Biochemist: The target is a thioredoxin family protein from Actinoalloteichus, or possibly one domain of it: MTGLPERVRELAARLLAEPEEDGRPATVALVQLSSTFCAPCRHTRVVLARLARSTPGLRHTELDLGSAPEVGERLRVSRTPTTLVLRADGTEAFRFAGVPKGEALAEALAPLLAPPPPAAGPT

The starting minibinder is: PPYIPEEYYEDIAEDILEGKEKQKAVLKKKGVSTDELEEILELAKNGDYKEAVLAQYRLDAKVQ

The two are predicted to dock like this:
Amino acid sequence: MTGLPERVRELAARLLAEPEEDGRPATVALVQLSSTFCAPCRHTRVVLARLARSTPGLRHTELDLGSAPEVGERLRVSRTPTTLVLRADGTEAFRFAGVPKGEALAEALAPLLAPPPPAAGPT
Amino acid sequence: PPYIPEEYYEDIAEDILEGKEKQKAVLKKKGVSTDELEEILELAKNGDYKEAVLAQYRLDAKVQ
Repeated sequence: MTGLPERVRELAARLLAEPEEDGRPATVALVQLSSTFCAPCRHTRVVLARLARSTPGLRHTELDLGSAPEVGERLRVSRTPTTLVLRADGTEAFRFAGVPKGEALAEALAPLLAPPPPAAGPT
Repeated sequence: PPYIPEEYYEDIAEDILEGKEKQKAVLKKKGVSTDELEEILELAKNGDYKEAVLAQYRLDAKVQ
């Protein structure tokens, strides 16, 4: 069961659609679920944006739950920020709430970014 | 609030500036004065990043 709302799957697909400068696909999407007046959301956005800029294959985007409340309901997300870590095939590897520590997150992401993925069917 | 490494204050202040119109719209809908936000934006524009971020966190706590 993929289980992810269509809005999230489409957002991640668009985020990963543009290849890296060397022609390789981006492989991990960070989809941050946020709200407008949310101090830890601001901090998380900055941490994740920095990590994505410095990590080939890693991309970050954000979805405001105020404008997409059905997403929060479907995912049973009760607090912001919550960040979904998605593979290129649209499956969820894991999620976390709150502000991550950048080094710890980078270590958790490393297996997902490892070269090259196993041979898979047609994309 | 968690410890914020010094290097993040400028990035968060830039994020605050980029989101100013969305924040103003939400405050107006809630009937909350935008005076505090304007002060925060001036701090960020002037390079007072830590002060801007800390003031923004206080506003976040009031408005949510």

Structural biologist: All the structures and outcomes here are computed, with each effect inferred by comparing predicted interfaces rather than measured.

Biochemist: What does the first trial, Asp60Gly/Gln64Glu in the binder, do?

Structural biologist: Asp60, in helix 3, lies against the target's Phe37, Cys38 and Ala39, hydrogen-bonds to the Ala39 backbone and forms a salt bridge with Arg42. The terminal Gln64 only grazes Phe37. The variant ranks lower than the starting design, our initial template, and has no reliable pose. Removing the Asp60 side chain is a plausible cause, but the replacements are not separated.

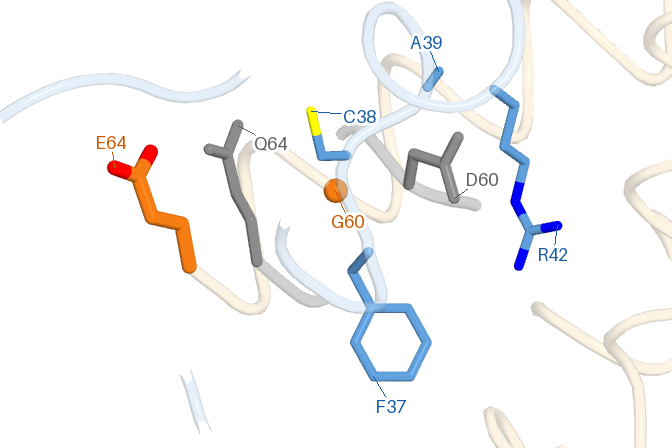
Asp60Gly/Gln64Glu near target Phe37, Cys38, Ala39 and Arg42, with old side chains gray, new ones orange and target residues blue. Here and below, any dashes link polar atoms that lie close in one sampled model; the text goes by what most predictions agree on, which may be fewer bonds.

Biochemist: And Ile4His/Asp11Tyr?

Structural biologist: Ile4, in the opening loop, rests on the target's His43, while Asp11, in helix 1, touches Val46 and pairs with Arg50. The ranking is about the same, so the template stays. His4 makes no lasting contact, but Tyr11 packs against Val46 and Arg50 and hydrogen-bonds to the latter. Either both replacements are tolerated or their effects cancel.

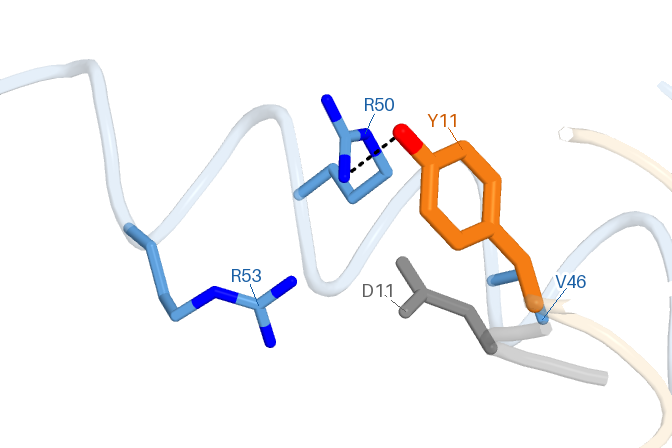
Asp11Tyr with target Val46, Arg50 and Arg53.

Biochemist: What about Val26Glu?

Structural biologist: Val26 sits in helix 1 against the target's Thr36 and Phe37. This is a better predicted binder and becomes the template. Glu26 touches the same residues, and the binder's Lys30 now reaches Phe37, although its Gln23 loses a hydrogen bond to target Arg42. Glutamate favors a helix more than valine does, and it may pack with its methylene groups while leaving its charge in water.

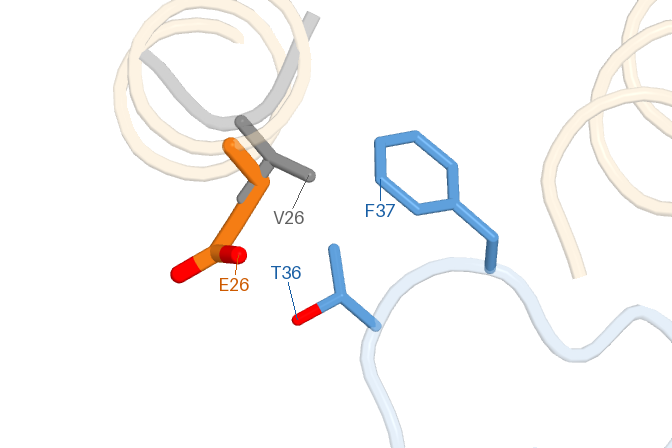
Val26Glu beside target Thr36 and Phe37.

Biochemist: How does Asp60Val compare?

Structural biologist: Asp60 offers that backbone hydrogen bond and salt bridge, besides packing along the target's Phe37 to Ala39. The variant ranks about level and is not kept. Val60 retains only packing, on Phe37 and Ala39, and the binder's Lys22 loses its salt bridge to target Asp64. However, the binder's Asp15 picks up Arg42, which may compensate. The polar bonds of Asp60 appear dispensable here.

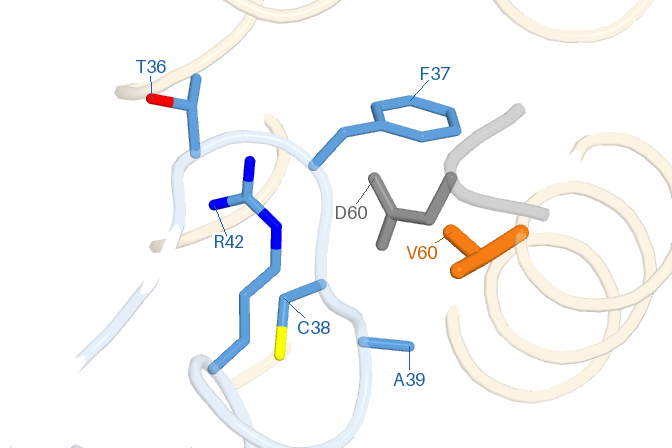
Asp60Val with target Thr36, Phe37, Cys38, Ala39 and Arg42.

Biochemist: And Glu7Asp?

Structural biologist: Glu7, early in helix 1, has a backbone hydrogen bond with the target's Arg50. There is no real change in rank, and Glu7 stays. Asp7 preserves that bond and adds a salt bridge to Arg50. An ion pair may bring little when it is exposed to competing water.

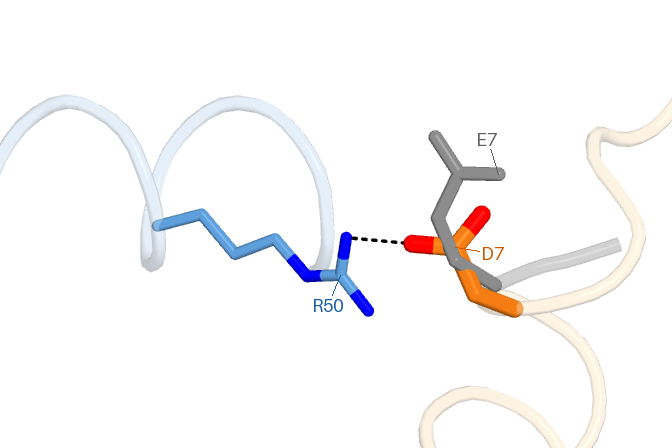
Glu7Asp next to target Arg50.

Biochemist: What happens with Pro5Thr/Lys22Tyr?

Structural biologist: Pro5, in the opening loop, just brushes the target's His43. Lys22, in helix 1, leans on Thr36 and pairs with target Asp64. The result is a poorer predicted binder. Thr5 has no steady partner, and Tyr22 stays on Thr36 but offers Asp64 only a hydrogen bond. The binder's Ile4 also leaves His43, and its Tyr8 shifts there from Val46 and Val47. The lost charge pair or a disturbed loop could be responsible.

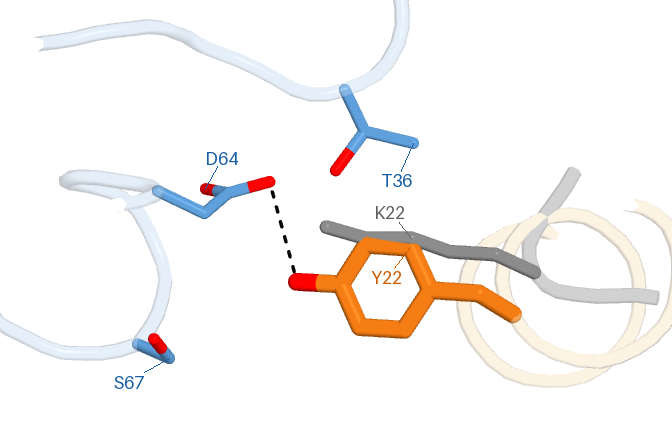
Lys22Tyr with target Thr36, Asp64 and Ser67.

Biochemist: How about Leu27Phe?

Structural biologist: Leu27, in helix 1, packs against the target's Phe37. The replacement ranks lower. Phe27 still meets Phe37, but the binder's Gln23 loses that ring and its Lys22 comes off target Thr36. The bulkier, stiffer side chain probably fits less well and displaces its neighbors.

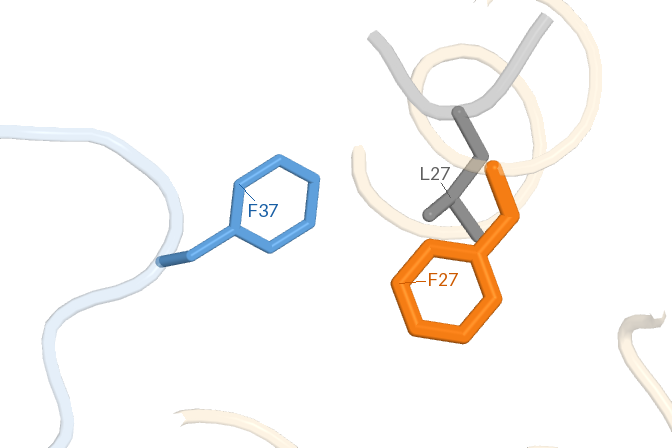
Leu27Phe against target Phe37.

Biochemist: Where does Asp11Asn/Glu26Asp land?

Structural biologist: Asp11 contacts the target's Val46 and Arg50, and Glu26 covers Thr36 and Phe37. Together these replacements rank below the template. Asn11 keeps Val46 but loses the Arg50 salt bridge, without the substitute bond that tyrosine makes. Asp26 keeps its packing and adds a hydrogen bond to Thr36, but aspartate is less suited to a helix. Either could account for the drop.

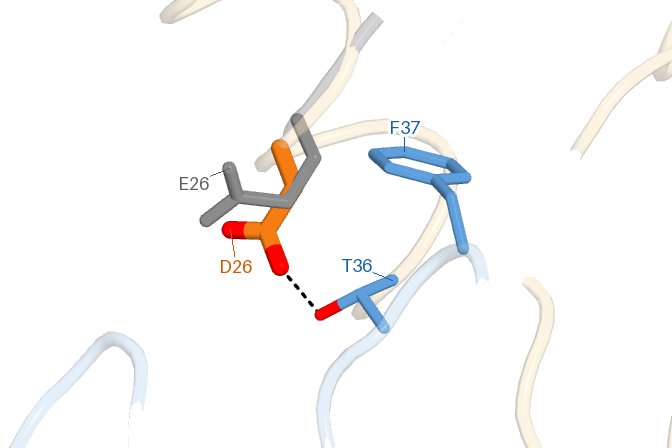
Glu26Asp beside target Thr36 and Phe37.

Biochemist: And Lys22Gly?

Structural biologist: Lys22 spans the target's Thr36 and Asp64. With glycine the design is a poorer predicted binder. Gly22 scarcely reaches Thr36 and cannot pair with Asp64, and its flexibility may also loosen the helix.

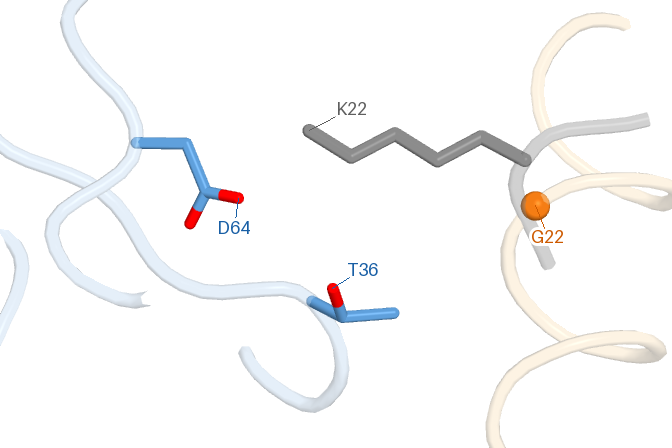
Lys22Gly with target Thr36 and Asp64.

Biochemist: What comes of Tyr8Lys?

Structural biologist: Tyr8, in helix 1, lies across Val46, Val47 and Arg50 on the target's helix. This variant ranks far lower, and its placement is too uncertain to read contacts from. The ring probably covers the nonpolar valines in a way lysine cannot, and lysine would bring a positive charge near Arg50.

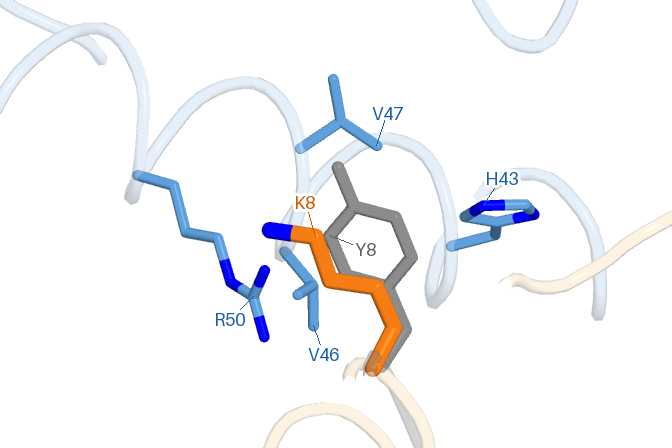
Tyr8Lys, laid onto the template's pose, with target His43, Val46, Val47 and Arg50.

Biochemist: How does Lys22Glu fare?

Structural biologist: The lysine rests on the target's Thr36, with its positive charge at Asp64. Reversing the charge lowers the rank. Glu22 packs on Thr36 and hydrogen-bonds to it, but puts a negative charge close to Asp64. Taken with tyrosine and glycine, that suggests this template prefers a positive side chain here.

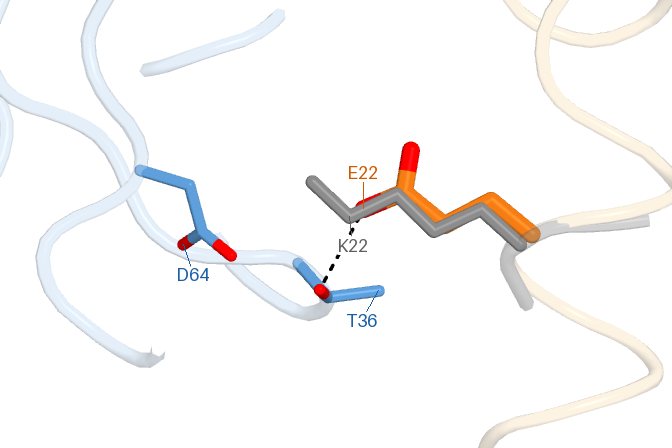
Lys22Glu with target Thr36 and Asp64.

Biochemist: And Glu26His/Leu27Ile?

Structural biologist: Both original residues touch the target's Phe37, and Glu26 also meets Thr36. The pair gives a much poorer predicted binder, with no dependable pose. A ring at 26 or a branch close to the backbone at 27 might spoil the fit around Phe37, but the trial cannot tell which.

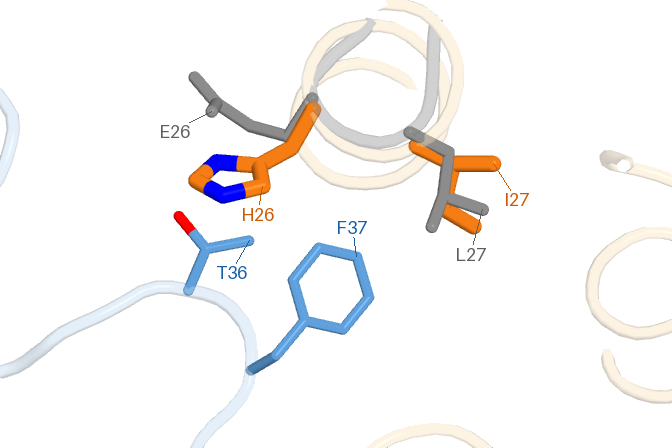
Glu26His/Leu27Ile near target Thr36 and Phe37.

Biochemist: What does Ile12Val do?

Structural biologist: Ile12, in helix 1, contacts the target's His43 and Val46. The rank hardly moves, and isoleucine is retained. The shorter Val12 keeps Val46 and lets go of His43, so that last contact seems to contribute little.

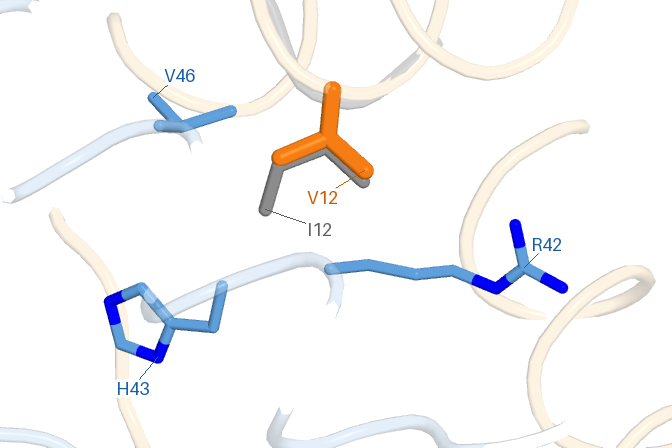
Ile12Val with target Arg42, His43 and Val46.

Biochemist: And Glu14Lys?

Structural biologist: Glu14 is in helix 1 and has no consistent contact with the target. The variant ranks about equal, leaving the template as it is. Lys14 has no steady contact either, which probably explains why the charge reversal matters so little.

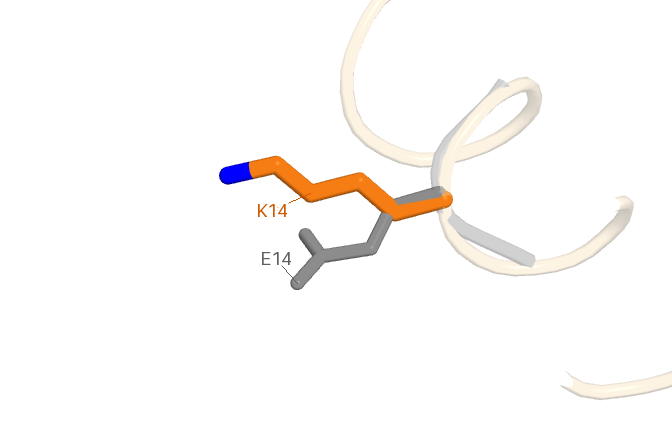
Glu14Lys, with no target residue near enough to draw.

Biochemist: What is the effect of Leu27Lys?

Structural biologist: Leu27 presents a branched, nonpolar surface to the target's Phe37. Lysine ranks far lower. It still touches Phe37, but the binder's Gln23 no longer does, as with phenylalanine. A new contact between the binder's Tyr57 and target Pro40 does not make up for it. Since every variant at 27 ranks lower, both the shape and the hydrophobicity of leucine probably count.

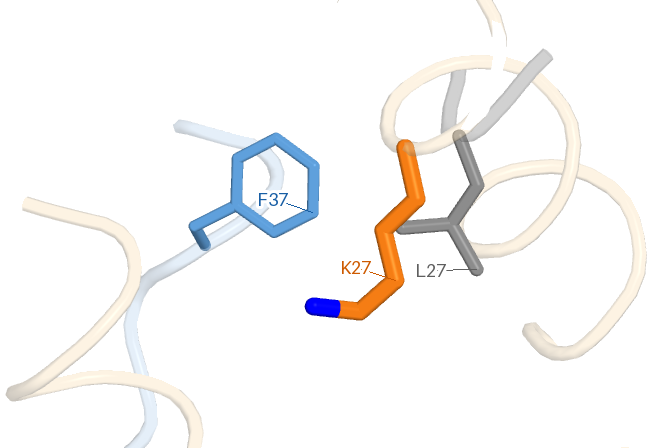
Leu27Lys against target Phe37.

Biochemist: How about Gln23Leu?

Structural biologist: In the template, Gln23 in helix 1 packs against the target's Phe37 and no longer hydrogen-bonds to Arg42. The variant ranks higher and is the new template, carrying Glu26 and Leu23. Leu23 stays on Phe37, the binder's Ile12 gains target Arg42, and its Lys22 leaves Thr36. A nonpolar side chain likely suits the ring better than an amide without a partner on the target.

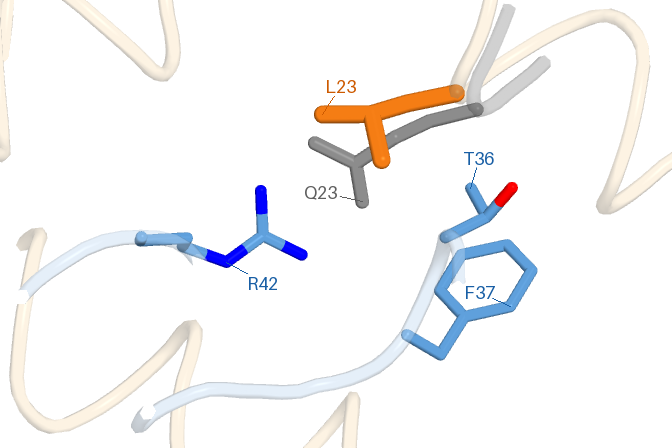
Gln23Leu with target Thr36, Phe37 and Arg42.

Biochemist: And Glu21Asp/Gln56Phe?

Structural biologist: Glu21, in helix 1, has no steady target contact, and Gln56, in helix 3, rests on the target's Arg42. This is a far better predicted binder, and both replacements enter the template. Asp21 remains out of contact, whereas Phe56 packs against Phe37, Ala39 and Arg42. The binder's Asp15 also gains a salt bridge and a backbone hydrogen bond with Arg42. Some contacts go, including the salt bridge from Lys22 to target Asp64, so that pair is not essential. The new ring filling space beside Phe37 is the likelier explanation, though no variant isolates it.

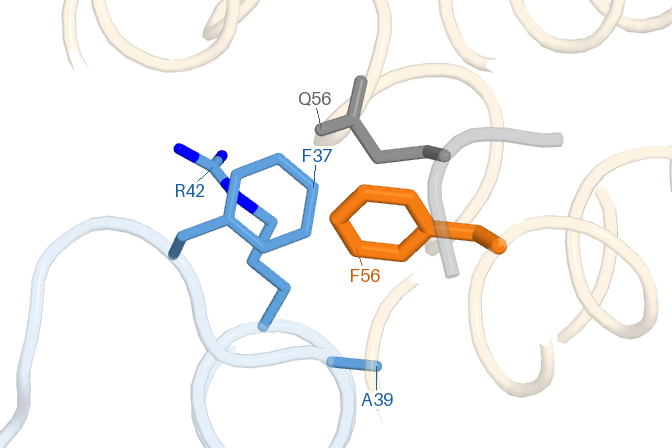
Gln56Phe with target Phe37, Ala39 and Arg42.

Biochemist: What happens with Pro2Gly/Asp60Glu?

Structural biologist: In this template Pro2, in the opening loop, touches the target's Val99. Asp60 packs on Cys38 and Ala39 and bonds to the Ala39 backbone. The variant falls far lower in rank. Gly2 loses Val99, and the longer Glu60 adds Phe37 but gives up the hydrogen bond. Valine also lacks that bond and is tolerated in an earlier template, so glutamate's length or the loss of Pro2 may matter more.

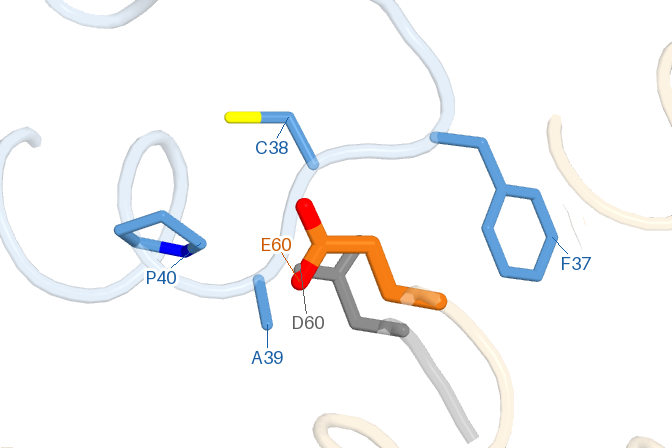
Asp60Glu with target Phe37, Cys38, Ala39 and Pro40.

Biochemist: And Val63Ile?

Structural biologist: Val63, near the end of helix 3, touches the target's Phe37. The ranking is essentially unchanged, so valine stays. Ile63 makes the same contact, and the extra carbon apparently adds little.

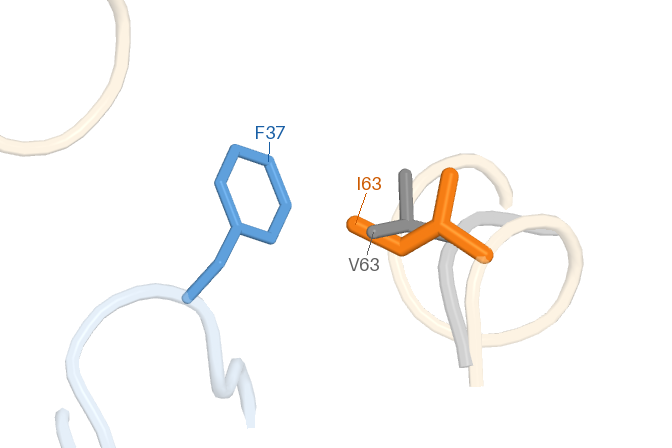
Val63Ile beside target Phe37.

Biochemist: Which design is best overall?

Structural biologist: The one carrying Glu21Asp/Gln23Leu/Val26Glu/Gln56Phe, which ranks far higher than the start and has a confidently predicted interface: PPYIPEEYYEDIAEDILEGKDKLKAELKKKGVSTDELEEILELAKNGDYKEAVLAFYRLDAKVQ

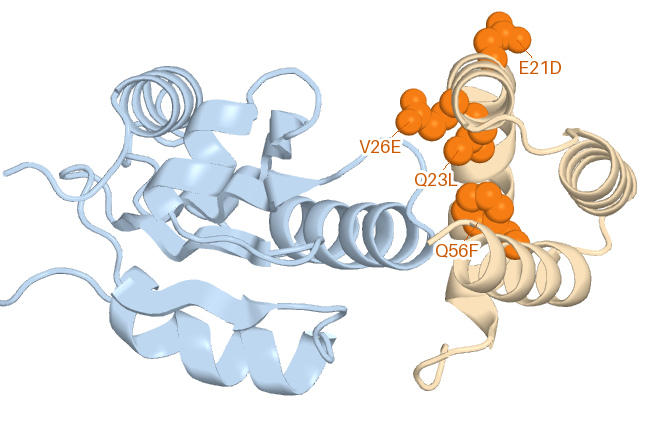
The final complex, with the target pale blue, the binder pale orange and side chains that differ from the start as orange spheres.

Biochemist: So what does this target want from a binder?

Structural biologist: The predictions favor close, largely nonpolar packing around the target's loop residue Phe37, supplied by the binder's Leu23, Glu26, Leu27, Phe56, Leu59 and Val63. They prefer leucine at 23 and 27 and glutamate at 26, and the largest gain comes with phenylalanine at 56, alongside Asp21. Nearby, the binder's Tyr57 and Asp60 meet target Ala39, and a compact side chain, aspartate or valine, seems to suit 60.

Along the target's helix, they favor the binder's Tyr8 over Val47 and Arg50, with isoleucine or valine at 12 against Val46. The target's arginines have acidic partners in the best model: the binder's Asp15 for Arg42 and Arg45, and its Asp11 for Arg50. Binder positions 7, 14 and 63 tolerate the replacements tried, without gain.

The predictions argue against lysine at 8 or 27, phenylalanine at 27, and glycine or glutamate in place of Lys22. Glycine at 2 or 60, glutamate at 60, histidine at 26 and isoleucine at 27 also call for caution, though each appears only alongside another replacement.